# Fitting a minibinder to a DNA-binding protein

How does a small protein grip a surface that is already comfortable in water? This site, on a DNA-binding protein from Campylobacterota, is rich in hydroxyl groups, amides and charges. A binder must repay each polar group for the water it displaces, and find nonpolar contact where it can.

The target sequence, possibly one domain of the protein: MENAKPINPKKEKDATRLTTSKLAAQLEMKTNELNKKLVLLGYLEKKNKNFYLTQEGKKAGGTTKSTGTRAYVLWDASMLEKLKEPMA

The starting design, a helical minibinder of 78 residues: SVEMMIRRITKNILEEAWRNKEYDLEKIARRIVRELKRLARRAGMSNSKFIEIVADVAMDYQDGEAIAKLERFMRKLL

Predicted structure:
């Protein structure tokens, strides 16, 4: 079942990273709702209609990526557990 | 206007996909094109303008990686 894509670098076995939309889907949230939560946590900042990774977001496991035309963030999958806790 | 109708219908499709836990971007793109291509063509809208409007609406629902995939699927279908 495994495809032999070039995985490299040396990532751990649970090196699945998730885009913000995929993280939102697993949290059963809309992406813009998760983006707002990430801003409140200090991991993103909003400028106009776009969201940008902060230094704290980078420390928390976010990495900015680009498709060539659009920027996005990849989050370490451990963010899923961090984000499941409600903000009561 | 036709642009506002495309925006509203696109929003409805994306809301429904979210409610139904449909995360397959190619399937979503196929539905958008199937429901809206004739409207866009009758309005004289270029494929790139149509895609731009859809992508703008999708910013509330998807991150940049997903939007880029959606645009790519739409270009393939148009």
């Amino acid at each position: 079942m495994e495809n032999a894509k070039p995985i490299n670098p040396k990532k751990e076995k649970d090196a699945t990273r998730l885009t913000t939309s995929k993280l939102a889907a697993q949290l059963e949230m809309k992406t813009n709702e998760l983006n707002k939560k990430l801003v409140l946590l200090g991991y993103l900042e909003k400028k106009n209609k776009n969201f940008y990774l902060t230094q704290e977001g980078k420390k928390a496991g976010g990495t900015t990526k680009s498709t060539g035309t659009r920027a996005y963030v990849l989050w370490d999958a451990s963010m899923l557990e961090k984000l499941k806790e409600p903000m009561a | 206007s036709v642009e506002m109708m495309i925006r509203r219908i696109t929003k409805n499709i994306l809301e429904e996909a979210w409610r139904n836990k449909e995360y397959d971007l190619e399937k979503i793109a196929r539905r958008i094109v199937r429901e809206l291509k004739r409207l866009a063509r009758r309005a004289g809208m270029s494929n790139s303008k149509f895609i731009e409007i859809v992508a703008d609406v999708a910013m509330d629902y998807q991150d940049g990686e997903a939007i880029a995939k959606l645009e790519r699927f739409m270009r393939k279908l148009l």

All structures and binding effects here are computed, and experiments might tell a different story.

At the start, the binder's helix 1 meets target M29 and K30, helix 3 meets target T31, N32 and K49, and helix 4 meets target T19, T67, R70 and Y72. Each trial makes replacements in the best binder so far, called the template, and is judged against it.

## Trial 1: E71K

Binder E71, in helix 4, forms a salt bridge with target R70. Suppose E71K is introduced. What happens to binding?

Result: It is predicted to weaken greatly, and no reliable bound arrangement emerges. The likely reason is that lysine turns an attraction to the arginine into a repulsion.

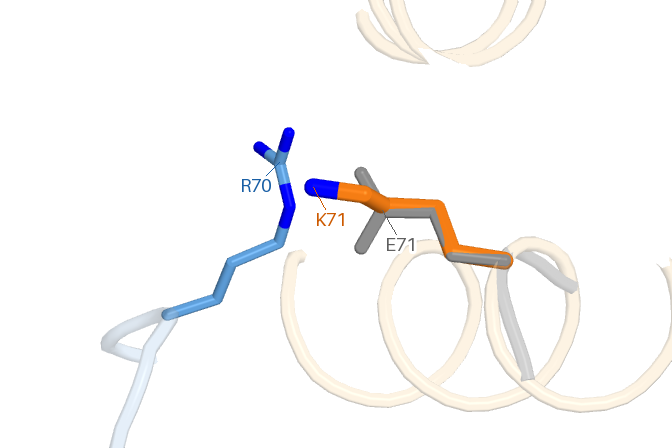
E71K laid onto the earlier design's pose, with the old side chain gray, the new one orange and target R70 blue. These views use one predicted model apiece and draw its polar contacts as dashes; only those that persist from model to model count as bonds in the text.

## Trial 2: Y23R/Q62F

In the binder's loops, Y23 rests on target A25 and Q62 hydrogen-bonds to target S21. Does the binder hold the target better with Y23R/Q62F?

Result: Yes, predicted binding is better, and this becomes the template. R23 still rests on target A25, while F62 loses the hydrogen bond and only grazes target S21 and T31. These contacts do not explain the gain, and neither replacement can be credited alone.

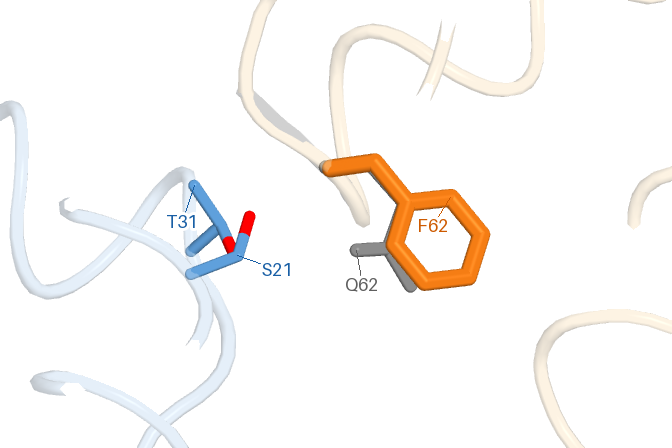
Q62F beside target S21 and T31.

## Trial 3: W18D

Binder W18, in helix 1, lies against target M29 and K30. For binding, is W18D one to keep or toss?

Result: Toss; predicted binding is far worse, and the binder cannot be placed with confidence. A short, charged aspartate probably cannot cover the nonpolar parts of methionine and lysine as tryptophan does.

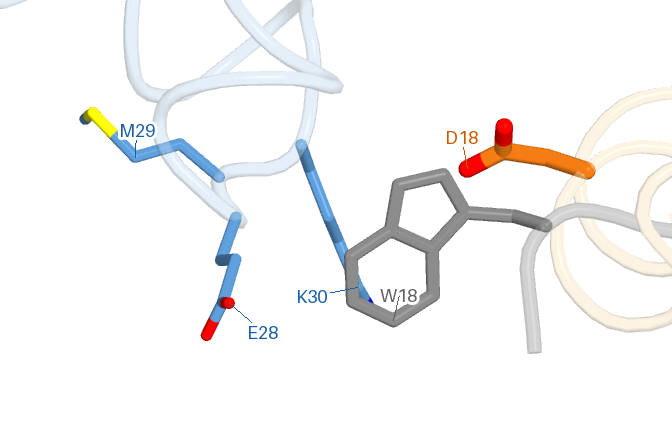
W18D near target E28, M29 and K30.

## Trial 4: M59Q

Binder M59, in helix 3, leans on target K49. In which direction does M59Q push binding?

Result: Nowhere much; the prediction stays about level, and the template keeps M59. Glutamine only brushes target K49 and R70, suggesting that close packing here contributes little.

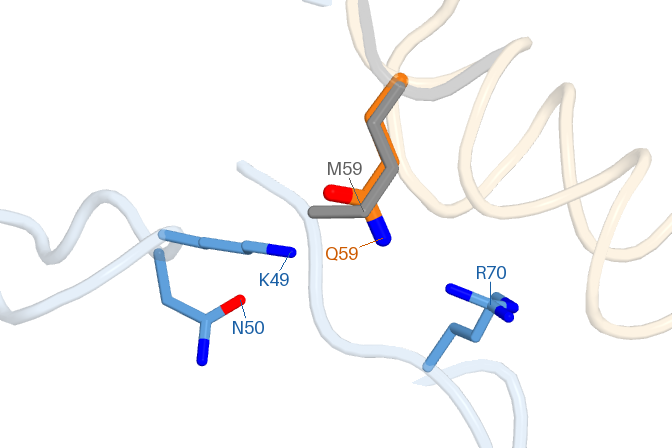
M59Q with target K49, N50 and R70.

## Trial 5: I67F

Binder I67, in helix 4, sits against target R70. What verdict describes the effect of I67F on binding?

Result: Decline. The predicted loss is large, with no convincing complex. The bigger, rigid ring may not fit where isoleucine meets the arginine.

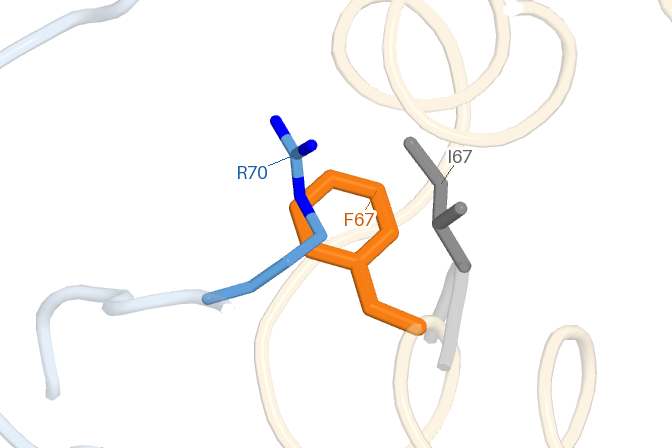
I67F beside target R70.

## Trial 6: W18Q

The template's W18 covers target M29 and K30. What affinity change is expected from W18Q?

Result: A large predicted decrease, with the binder's position left uncertain. Glutamine is neutral, so aspartate's charge is unlikely to be the whole story. Both replacements remove a broad ring surface.

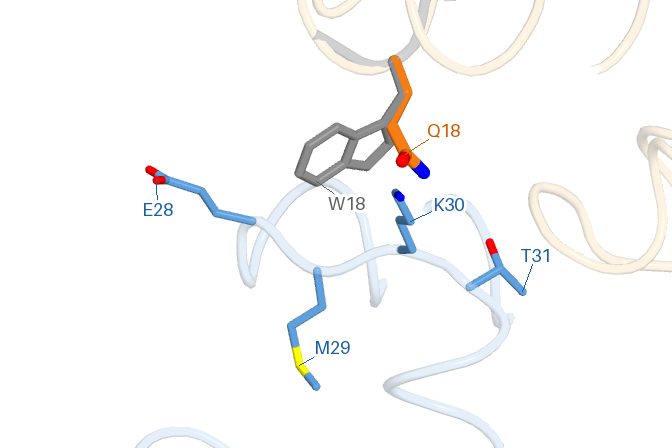
W18Q laid onto the earlier design's pose, near target E28, M29, K30 and T31.

## Trial 7: R23E/A68L

Binder R23 touches target A25 from a loop, and A68 touches target T67 from helix 4. Suppose we introduce R23E/A68L. How does binding respond?

Result: It is predicted to weaken sharply, and no dependable pose is found. Leucine may crowd the target's loop, or the charge reversal may be unfavorable near target E28. The trial cannot separate the two.

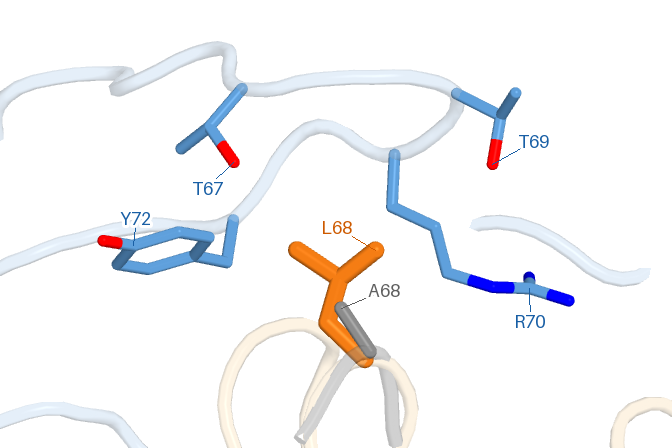
A68L among target T67, T69, R70 and Y72.

## Trial 8: W18Y

W18Y puts a different aromatic side chain where the binder's tryptophan meets target M29 and K30. Does it bind better?

Result: No, it is predicted to bind far worse. Tyrosine lies against target K30 and hydrogen-bonds to its backbone, but the packing with target M29 is gone. A single ring apparently cannot span both residues.

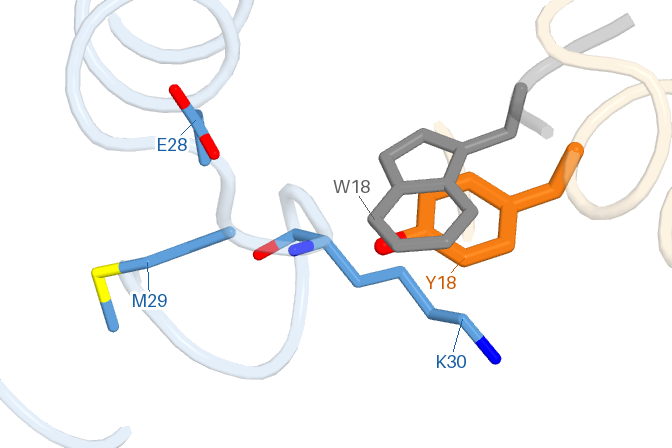
W18Y with target E28, M29 and K30.

## Trial 9: A55R

Binder A55, in helix 3, makes only glancing contact with target R70. Should we keep or toss A55R?

Result: Toss; computed binding worsens greatly, and the docking is uncertain. Placing a bulky positive side chain beside the target's arginine plausibly causes crowding, repulsion or both.

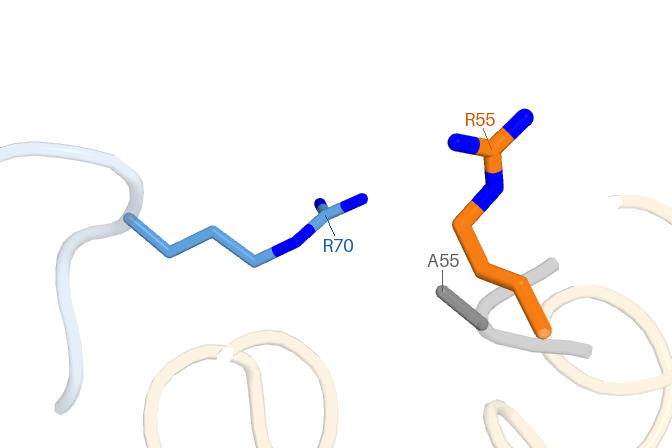
A55R beside target R70.

## Trial 10: D60G

Binder D60, in helix 3, nestles against target N32, and their backbones share a hydrogen bond. Which way does D60G move binding?

Result: Downward, in the prediction. The backbone bond survives, but the packing disappears. That loss probably matters, and glycine's flexibility may also loosen the helix.

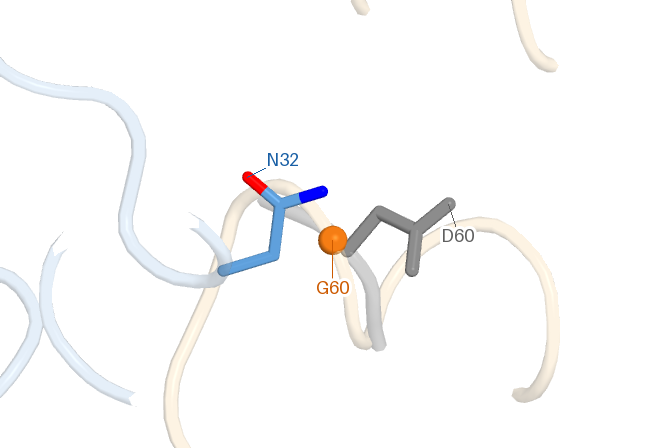
D60G next to target N32.

## Trial 11: Y61F/E65M

In helix 3, binder Y61 lies on target K30, and its backbone hydrogen-bonds to target T31. In helix 4, E65 contacts target T19 and Y72. What does Y61F/E65M mean for binding?

Result: Decline, and the predicted drop is steep. F61 retains the backbone bond but loses the packing with target K30, while M65 keeps both neighbors and adds target T67. The tyrosine's hydroxyl or the glutamate's charge may matter, but neither is tested alone here.

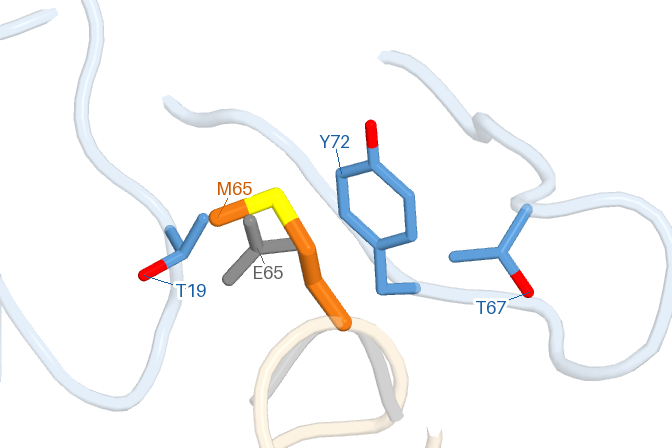
E65M with target T19, T67 and Y72.

## Trial 12: W18I

W18I offers target M29 and K30 a branched hydrocarbon in place of the binder's tryptophan. What change in affinity should we expect?

Result: A large computed decrease, with no trustworthy placement of the binder. Being hydrophobic seems insufficient here without tryptophan's size and flat shape.

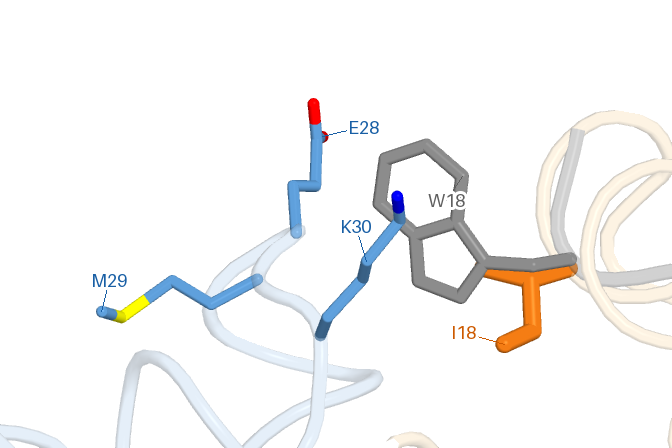
W18I laid onto the earlier design's pose, beside target E28, M29 and K30.

## Trial 13: Y61M

The template's Y61 rests on target K30 and bonds through its backbone to target T31. Suppose Y61M is made. What becomes of binding?

Result: It is predicted to weaken severely, and the complex is poorly defined. Methionine has the same backbone groups, so the tyrosine side chain probably matters, perhaps as a rigid surface for the lysine.

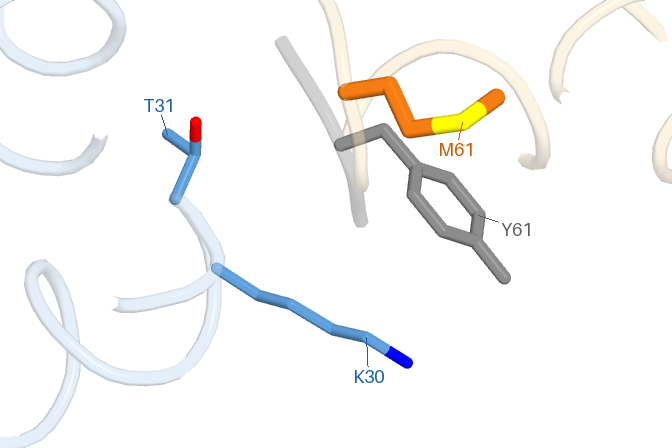
Y61M near target K30 and T31.

## Trial 14: W18E

W18E puts an acid where the binder's tryptophan touches target M29 and the positively charged K30. Is binding better?

Result: No, modelled binding is far worse, and no clear binding mode appears. Any attraction to the lysine seems too weak to repay the loss of the broad ring.

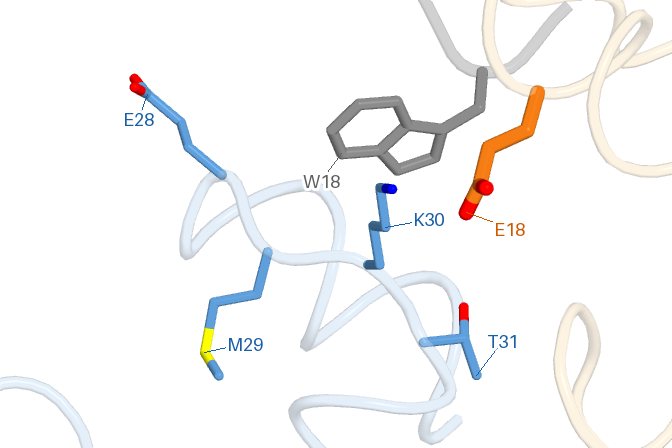
W18E with target E28, M29, K30 and T31.

## Trial 15: M59N/G64W

Binder M59 leans on target K49, while G64, in helix 4, lightly touches target T67, R70, A71 and Y72. M59N/G64W: keep or toss?

Result: Toss; predicted binding falls a long way, leaving no credible pose. Tryptophan may be too large for the space around the glycine, although asparagine could share the blame.

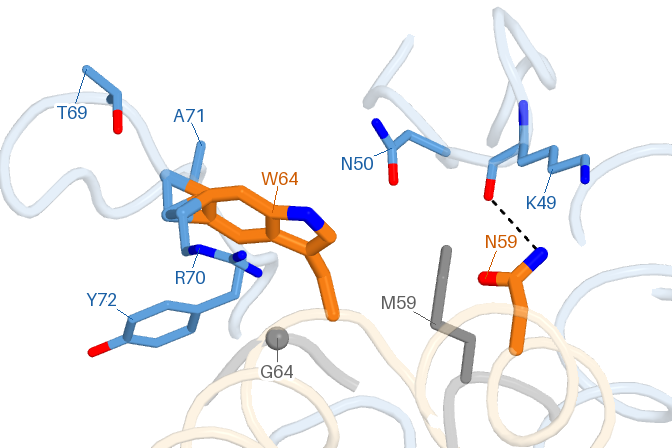
M59N/G64W amid target K49, N50, T69, R70, A71 and Y72.

## Trial 16: D60E

Binder D60 meets target N32 through packing and a backbone hydrogen bond. D60E lengthens its side chain by one carbon. In which direction does binding go?

Result: Upward, by prediction, and D60E joins the template. E60 keeps the contacts with target N32, adds a backbone hydrogen bond with target T31, and lies along target K30, forming a salt bridge with it. The extra reach probably brings the carboxylate to the lysine's charge.

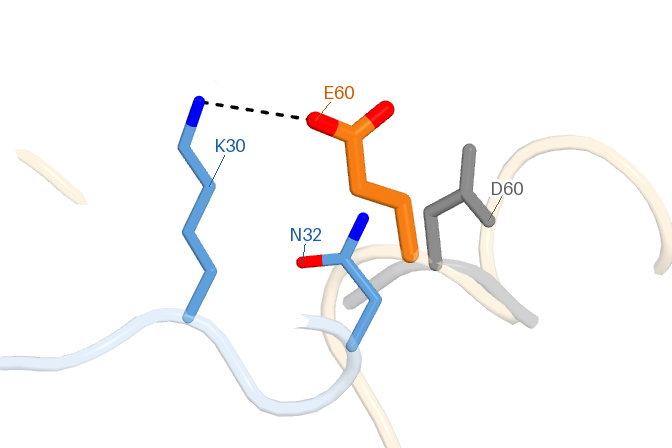
D60E with target K30 and N32.

## Trial 17: E16Y

Binder E16, in helix 1, has no consistent contact with the target. Which word sums up the effect of E16Y on binding?

Result: Improvement, as computed, so the template takes on E16Y. Tyrosine makes no lasting target contact either, so the contacts leave this gain unexplained.

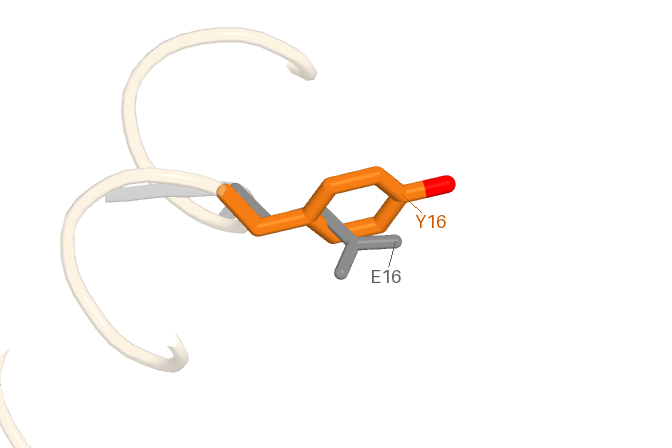
E16Y, with no target residue close enough to be drawn.

## Trial 18: M59V/I67V

Binder M59 rests on target K49, and I67 on target R70. What is the expected affinity change for M59V/I67V?

Result: A large predicted decrease. V67 still meets target R70, but V59 leaves target K49 and only skims that arginine. Salt bridges from binder D56 to target K49 and from binder E60 to target K30 also vanish. The shorter side chains may shift how the binder sits, though their separate effects are unknown.

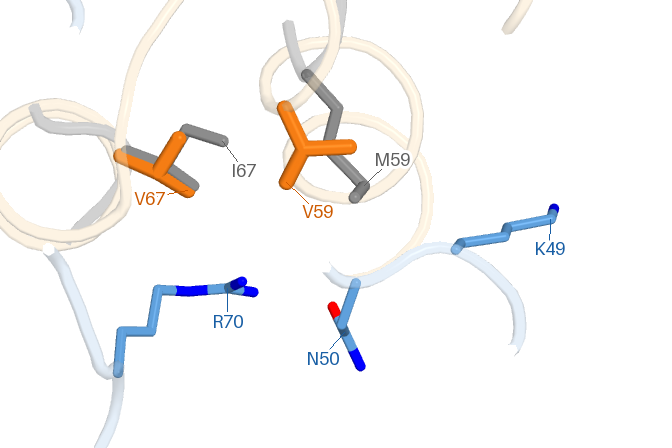
M59V/I67V near target K49, N50 and R70.

## Trial 19: E65G

Binder E65 lies against target T19 and Y72. Suppose E65G removes its side chain. What happens to binding?

Result: It is predicted to weaken, so the template keeps E65. Glycine makes only faint contact with target T67 and Y72, while binder A68 gains packing against target R70. That gain apparently cannot offset the lost side-chain contacts or a more flexible helix.

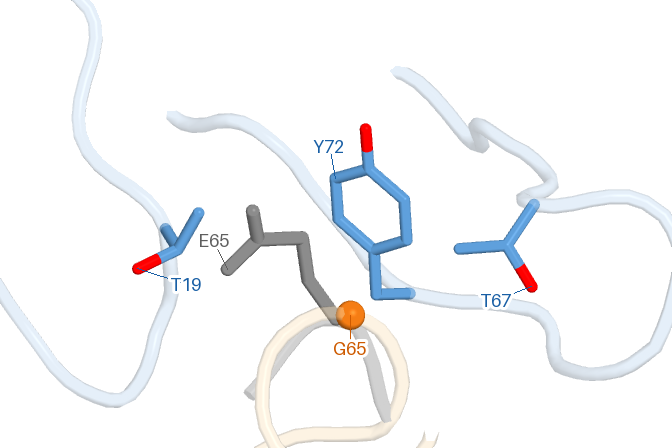
E65G with target T19, T67 and Y72.

## The resulting design

The best design carries E16Y/Y23R/D60E/Q62F. It is predicted to bind far better than the starting design, and its interface is modelled with confidence.

Its sequence: SVEMMIRRITKNILEYAWRNKERDLEKIARRIVRELKRLARRAGMSNSKFIEIVADVAMEYFDGEAIAKLERFMRKLL

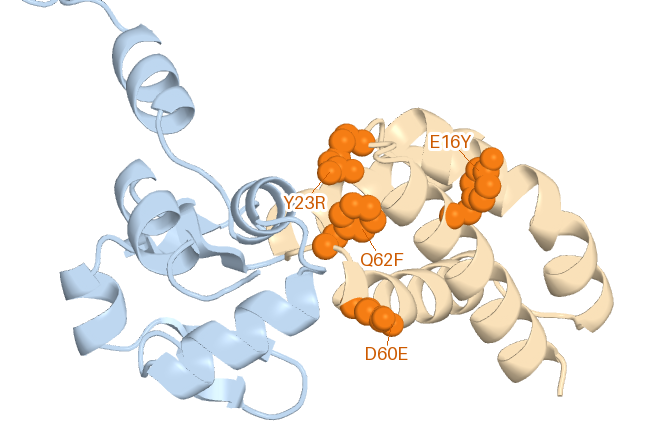
The whole final complex, with the target pale blue, the binder pale orange and the side chains that differ from the start as orange spheres.

## What does this target want from a binder?

The predictions favor acids that can reach the target's positive charges, with nonpolar surfaces beside them. Lysine and arginine each offer a charged tip and a carbon stem, and this binder appears to use both. Around target K30, binder E15 and E60 supply salt bridges while W18 and Y61 supply packing. Position 18 strongly prefers tryptophan, which also covers target M29, over every alternative tried. Position 60 prefers glutamate to aspartate, and aspartate to glycine, while position 61 prefers tyrosine to methionine.

Target R70 repeats the pattern, with binder E71 as the acid and I67 as a moderately sized hydrophobic partner. At target K49, binder D56 and M59 play those roles, though position 59 also accepts glutamine. Binder E65 is favored over glycine against target T19 and Y72. Binder D63 hydrogen-bonds to target T19, T20 and S21, but like E15 and D56 it is untested.

The predictions also favor binder Y16 and the pair R23 and F62, for reasons the contacts do not reveal. They argue against positive side chains at binder positions 55 and 71, phenylalanine at 67, and glycine at 60 or 65. Added bulk at 64 or 68, and valines at 59 and 67, also look best avoided, although that evidence comes only from paired replacements.